# Side-chain swaps in a minibinder against ribosomal protein uL22

Target, large ribosomal subunit protein uL22: MSKVLIVAKGMGLKSTPSKLNLVADLIRGKDVSVAMMYLKFCRKKSAGYISKVLKSAVANAQANYNIDLDNLYVKEVLVGKSFSLRRIHARARGKACRVYKHYGNVIIKLFERI

Starting minibinder, 93 residues: GEIEIDIPADDLDIDLSEIDVNGDGDPKFDALIYALADAIVDEILKDDEEPNEEVPINVFYGRYYEDGKLVLRIIFIIYYKGEEIIITVRLYQ

Here is the predicted structure of the unmutated complex.
């Protein structure tokens, strides 16, 4: 039987991927209850952002799959950034690729422990 | 839909161990991300007579080992014509 994978995303966070990843390292591989405790007492601003995403993932797990919080662990935390590409299609010249604002993004993936 | 693409790092002449996935503004990593994003958007828009001049993209990435190989996974989430398109590129060595 396949394990249930729960995914939650936080996009457009006012933090850099580096700062987000420092906090993400605290919770990688941890049980959700432990991860939530680490984030609660972490003084970094990014801990608030990541805590919100983690709580969203837990809520999804409880609402959609009736999985007990004590049976969830953080399988993976992915960090990234957002940008936009600007394209001009109708002519061969004038094609431009632009990078817009850099905001930090995070994905948290939870698995159920058996 | 979701699409997964596996590319050997050698095909792109890249050493995955030398990419700083945690750095802000690593030139090699940024160049890789933008080149991949540009190719993906070109494919999505190839038949569009009136393309959107701006295509929002969210990218997520992680580096890990799988079966003894170093893997860099890059997930592109592209918003186009009200749809979310997810493309995962896995580079391995």

The site centres on a target strand running from V79 to R87, which pairs with the binder's second strand through backbone hydrogen bonds. The binder's first helix covers target F83 and L85 and forms salt bridges with target K81 and R87. Binder F60 rests against target M11 and N105 to I107, while a binder loop reaches target T16, S18 and N21.

All structures and outcomes here are computed; none is measured. Each step makes its swaps in the parent, the best design up to that point.

## Step 1: E54→T + I57→Y

Against the parent, E54→T + I57→Y is predicted to give a poorer binder. In the parent, binder E54 hydrogen-bonds to target S84, and I57 lies against target F83 and L85. The variant cannot be placed reliably. Tyrosine may be too bulky for this spot, though its effect is not isolated.

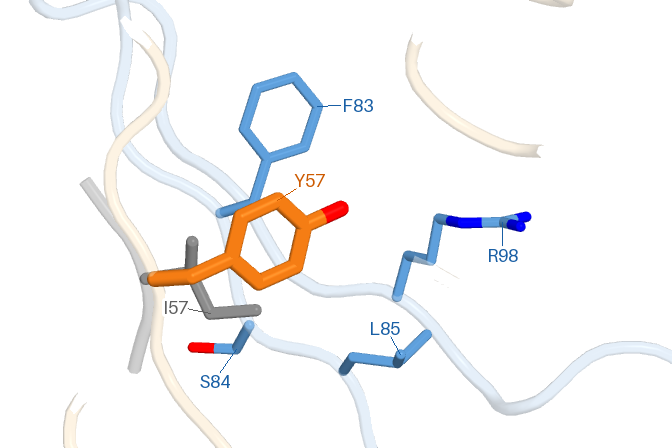
I57→Y near target F83 and L85, with the old side chain gray, the new one orange and target residues blue. Here and below, any dashes link polar atoms that lie close in one sampled model; the text follows the consensus of the predictions, so the two can differ.

## Step 2: Y34→E + V41→A + L45→H + E53→F

If these swaps are made, binding is likely to be poorer. The parent's Y34, V41 and L45 together cover target F83, L85 and R87. Making that helix face smaller and more polar plausibly weakens its packing, but there is no dependable model of the new contacts.

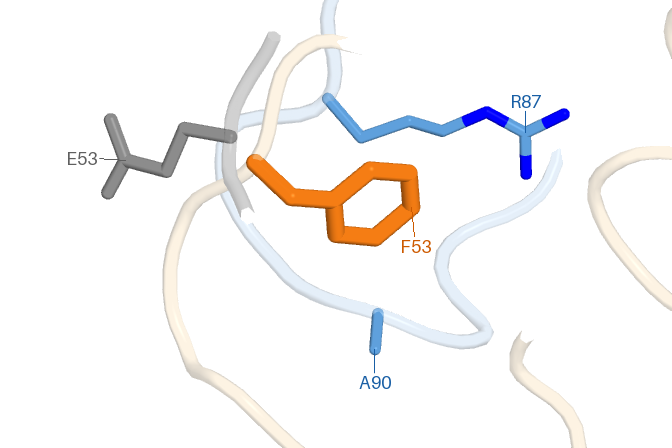
E53→F beside target R87 and A90.

## Step 3: I57→R + F60→S

Judged against the parent, this variant's predicted hold is looser. It replaces hydrophobic side chains that meet target F83 and L85 on one face of the sheet and M11 and I107 on the other. Its position on the target is uncertain, so lost nonpolar packing is only a likely explanation.

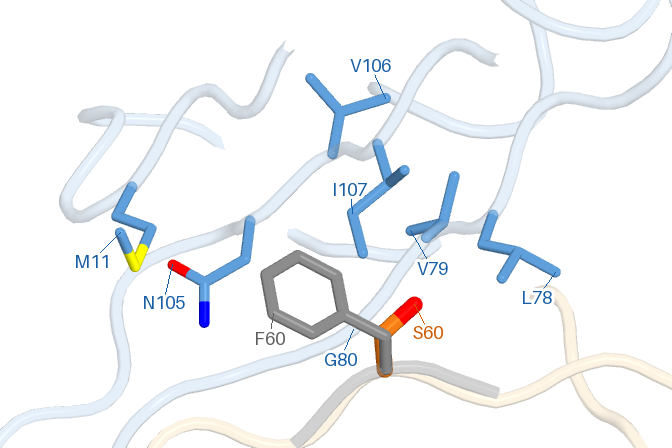
F60→S, with the variant laid onto the parent's pose, near target M11, N105 and I107.

## Step 4: N22→D + Y61→F

With N22→D + Y61→F in place, the target is expected to be engaged about as well as by the parent. Binder D22 keeps a hydrogen bond to target N21, loses the one to S18 and sits near the like-charged D25. Binder F61 still pairs with target V79 and also touches P17, suggesting that the tyrosine hydroxyl is dispensable.

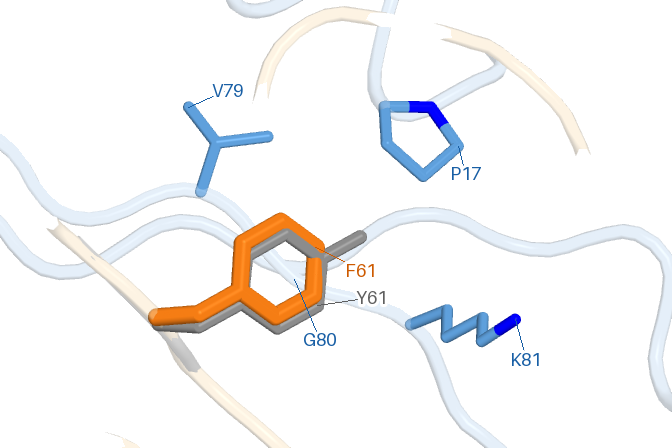
Y61→F among target P17, V79 and G80.

## Step 5: L32→I + E54→D

Carrying L32→I + E54→D, the design is predicted to bind much as before. Binder position 32 has no lasting target contact in either form. The shorter D54 gives up the hydrogen bond to target S84, and binder D38 loses its salt bridge with target R87, so neither interaction appears essential.

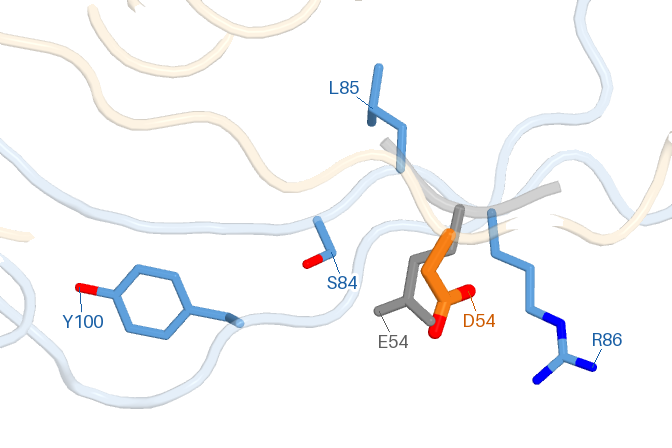
E54→D near target S84, L85 and R86.

## Step 6: N22→R + N52→D + E53→V + N58→D

Against the parent, this set is predicted to make a better binder, and it is carried forward. Binder R22 forms a salt bridge with target D25, despite lying near R28, and binder D52 forms another with target R86. Binder D58 adds a hydrogen bond to target S82.

Binder V53, a residue well suited to strands, keeps the backbone pairing with target R87, and binder P51 now pairs with target H89. Matched charges and longer pairing could both help; no single swap can take the credit.

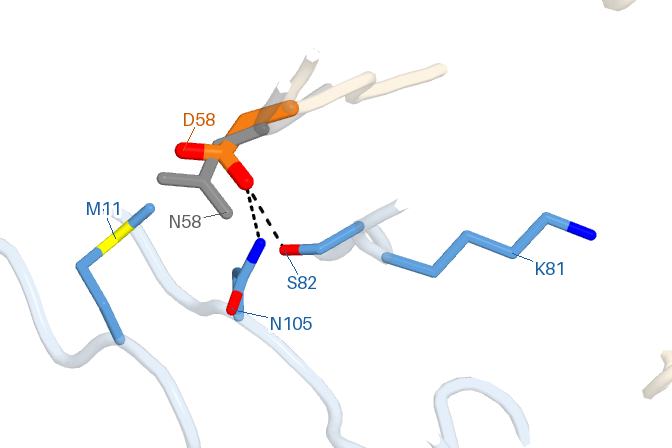
N58→D near target M11, S82 and N105.

## Step 7: D47→Y + E54→Q

If D47→Y + E54→Q is made, binding is likely to be comparable to the new parent's. Binder position 47 has no stable contact before or after. Binder Q54 preserves the hydrogen bond to target S84, which an amide can make without a charge.

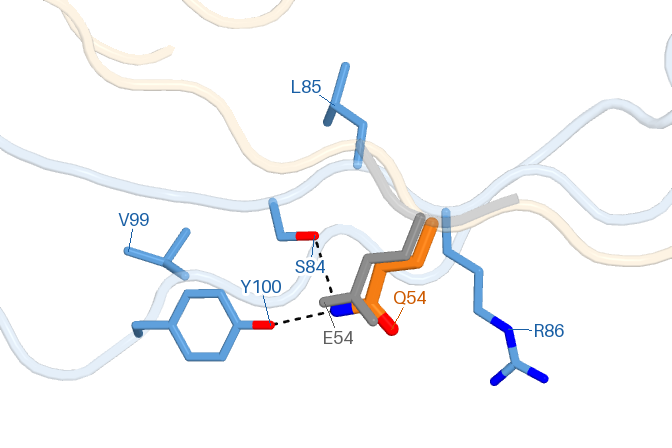
E54→Q beside target S84 and R86.

## Step 8: I33→T + D38→F + E50→Q + P56→G

This variant's modelled hold is looser than the parent's. Binder T33 loses contact with target F83, and F38 trades salt bridges with target R87 and R98 for packing against L85, C97 and V99. Binder Q50 loses a backbone bond to target A90, while G56, like the proline, only grazes the target. The new packing apparently fails to repay these losses, and glycine may also loosen the strand.

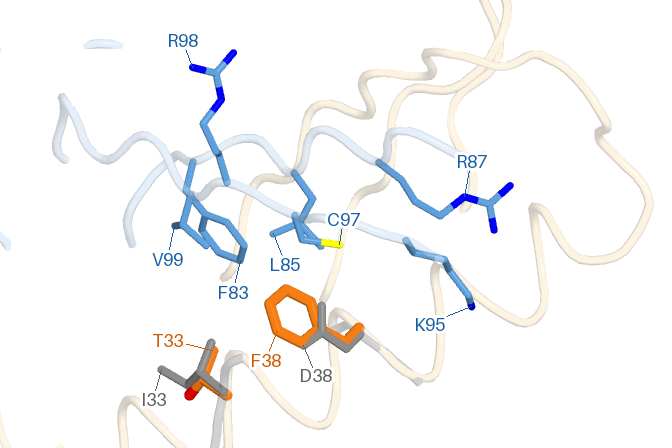
D38→F + I33→T with target F83, L85, R87 and C97 to V99.

## Step 9: A37→V + P51→D

With A37→V + P51→D in place, predicted engagement is about level with the parent's. The larger binder V37 reaches target L85 as well as F83, without evident benefit. Binder D51 keeps proline's backbone hydrogen bond to target H89.

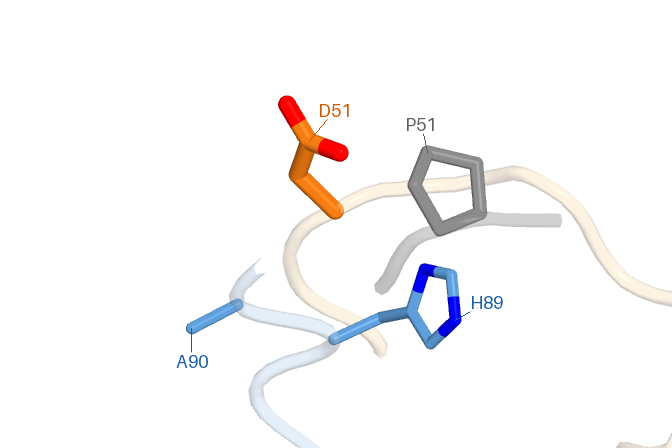
P51→D next to target H89 and A90.

## Step 10: D42→Q + L45→W + D47→Q + F60→I

After these swaps, the design is expected to bind about as readily as the parent. Binder W45 spreads over target L85 to R87 and A96, whereas I60 covers less than phenylalanine did, retaining target M11, L78 and I107. Binder Q42 exchanges its salt bridge with target R87 for a hydrogen bond to the G94 backbone, and Q47 makes no lasting contact. Binder D38 and D52 also lose their bridges to target R87 and R86, so gains and losses may cancel.

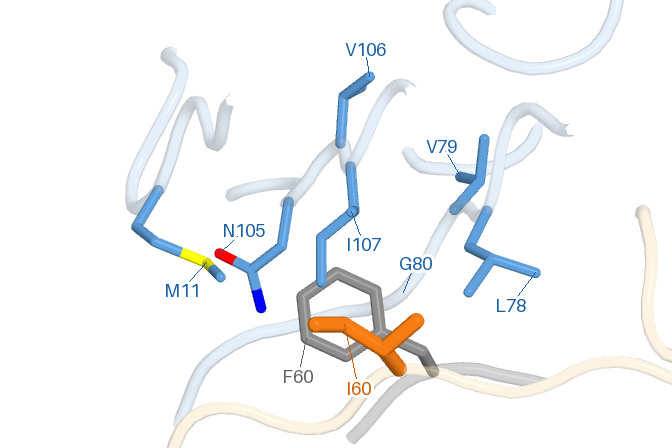
F60→I against target M11, L78 and I107.

## Step 11: I33→M + Y61→E

Against the parent, I33→M + Y61→E is predicted to leave binding essentially unchanged. Binder M33 maintains hydrophobic contact with target F83. Binder Y61 only brushes the target in this parent, and E61 bonds to target V79 through its backbone, which needs no aromatic ring.

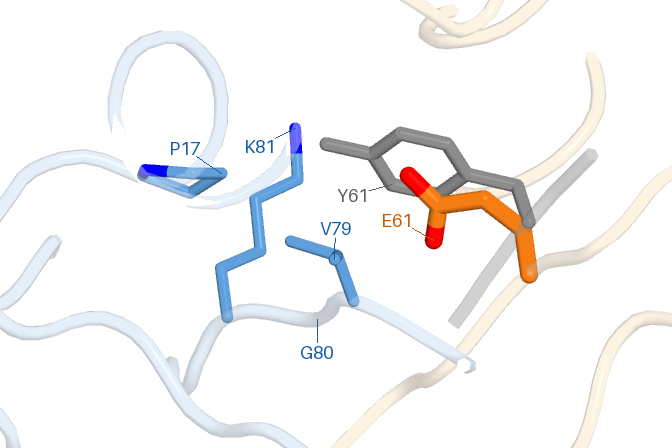
Y61→E near target P17, V79 and G80.

## Step 12: L36→I + G62→D

If L36→I + G62→D is made, binding is likely to be better, and this variant becomes the parent. The contacts do not explain why. Binder position 36 stays off the target, D62 brings a negative charge near target E76 where glycine made no contact, and binder D58 loses its hydrogen bond to target N105. A stiffer strand without glycine is one possibility.

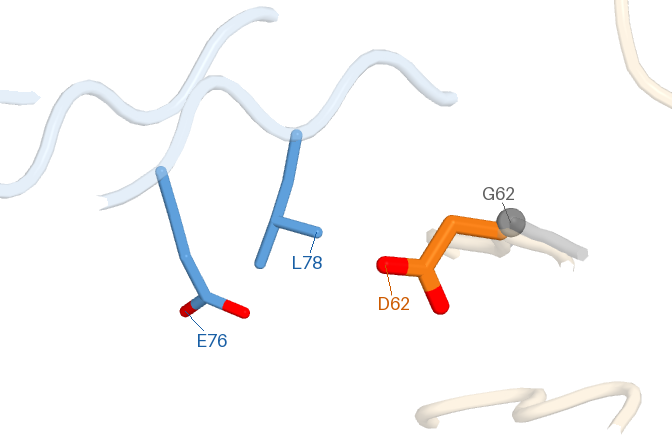
G62→D near target E76 and L78.

## Step 13: G23→E + P51→E

Judged against the parent, this variant's predicted hold is far firmer, and both swaps are kept. Binder E51 retains the backbone bond to target H89 and now also packs against that residue. Binder E23 has no steady contact, where glycine skimmed target S18.

Elsewhere, binder R22 gains a backbone hydrogen bond to target S18, E54 gains a salt bridge with target R98, and Y34 shifts from target R98 to C97. Added negative charge may suit this basic surface, but D51 in step 9 came with no gain, so glutamate's longer reach or the change at position 23 may matter.

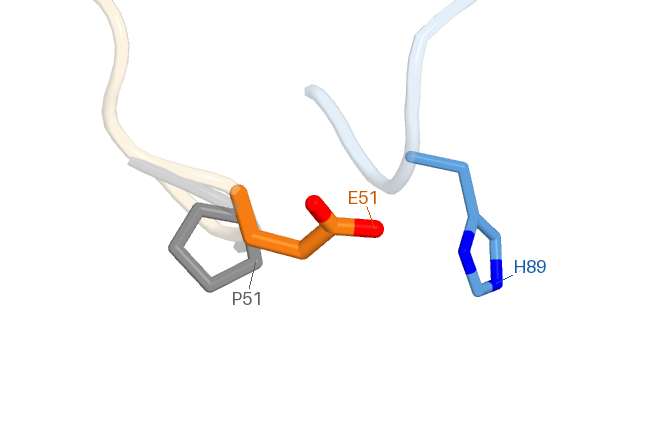
P51→E beside target H89.

## Step 14: D10→N + L45→M

With D10→N + L45→M in place, the target is modelled as engaged about as well as by the parent. Binder position 10 remains outside the interface, and M45 lies along target R87 as leucine did. A backbone bond between binder E51 and target H89 gives way to one between binder D52 and target R87.

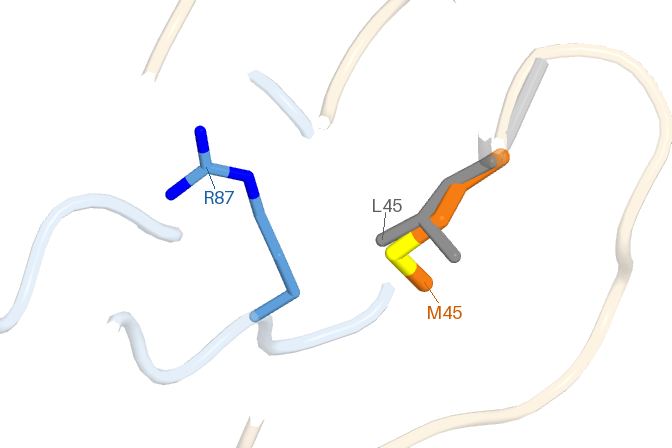
L45→M beside target R87.

## Step 15: L45→N + E51→M + V59→L + F60→I

With these swaps, the design is predicted to bind far less readily than the parent. Binder N45 scarcely reaches target R87, and M51 touches target H89 without the backbone bond. Binder L59 keeps valine's contacts, but I60 loses target M11, V79, G80 and V106, and binder I33 leaves target F83.

F60→I was tolerated in step 10, alongside a large hydrophobic residue at 45. The drop here may therefore reflect several patches weakening together.

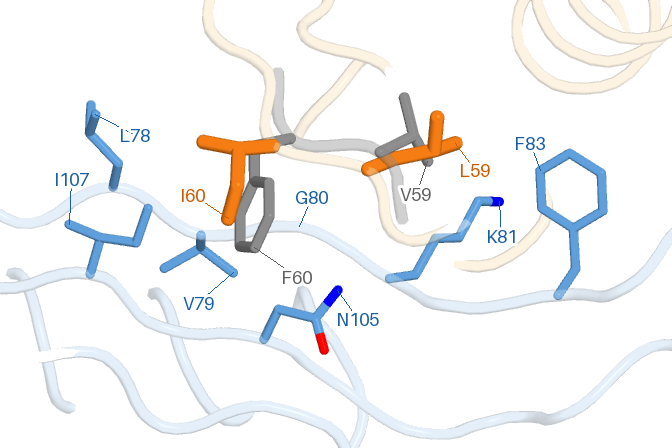
F60→I + V59→L near target L78, K81, F83, N105 and I107.

## Step 16: R22→H + D42→Y

Against the parent, R22→H + D42→Y is predicted to give a poorer binder. Binder H22 still contacts target S18 and N21 but lacks the salt bridge to D25. Binder Y42 rests on target A92 instead of bridging to R87, and binder D38 loses its own bridge to that arginine. Step 10 tolerated losing both R87 bridges, which points tentatively to position 22 or to tyrosine's bulk.

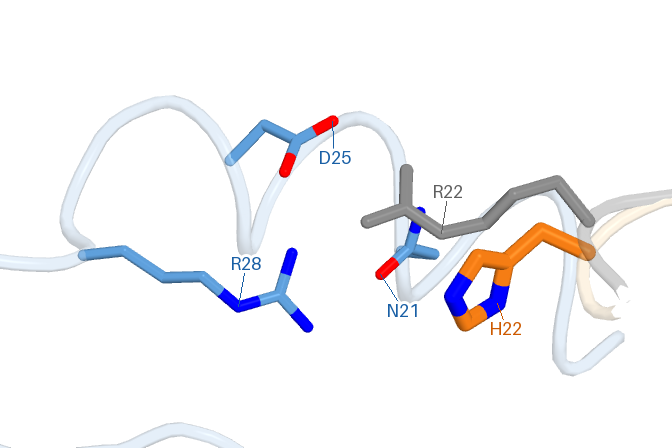
R22→H near target N21, D25 and R28.

## The final design and what the target wants

The best design is the one from step 13, carrying N22→R + G23→E + L36→I + P51→E + N52→D + E53→V + N58→D + G62→D. It is predicted to bind far better than the start, and its interface is modelled with confidence.

Final sequence: GEIEIDIPADDLDIDLSEIDVREDGDPKFDALIYAIADAIVDEILKDDEEEDVEVPIDVFYDRYYEDGKLVLRIIFIIYYKGEEIIITVRLYQ

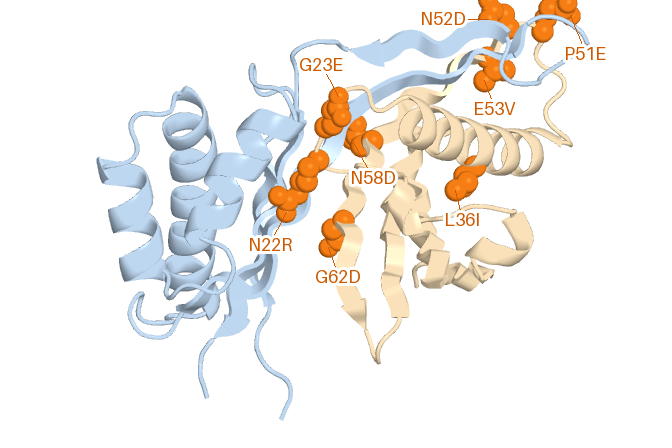
The final complex, with the target pale blue, the binder pale orange and side chains that differ from the start as orange spheres.

The predictions favor a binder strand paired with target V79 to R87, with backbone contact continuing to H89. Hydrophobic side chains flank this pairing: binder I33, Y34, A37, V41, I57 and V59 surround target F83 and L85, and binder F60 covers the patch around target M11 and I107. At binder position 45, leucine, methionine and tryptophan all maintain packing against target R87.

Around that core, the predictions favor complementary charges. Acids at binder positions 38, 42, 52 and 54 face target R86, R87 and R98, though individual bridges appear expendable, and binder R22 faces target D25. Glutamates at binder positions 23 and 51 are favored as a pair, as are I36 and D62, for less clear reasons. Binder positions 10, 32, 47 and 61 tolerated the swaps tried.

The predictions disfavor combinations that put tyrosine or arginine at binder position 57 or serine at 60, make the helix face smaller or more polar, or replace its acids with aromatics. Every swap was made alongside others, so these position-by-position preferences remain inferences.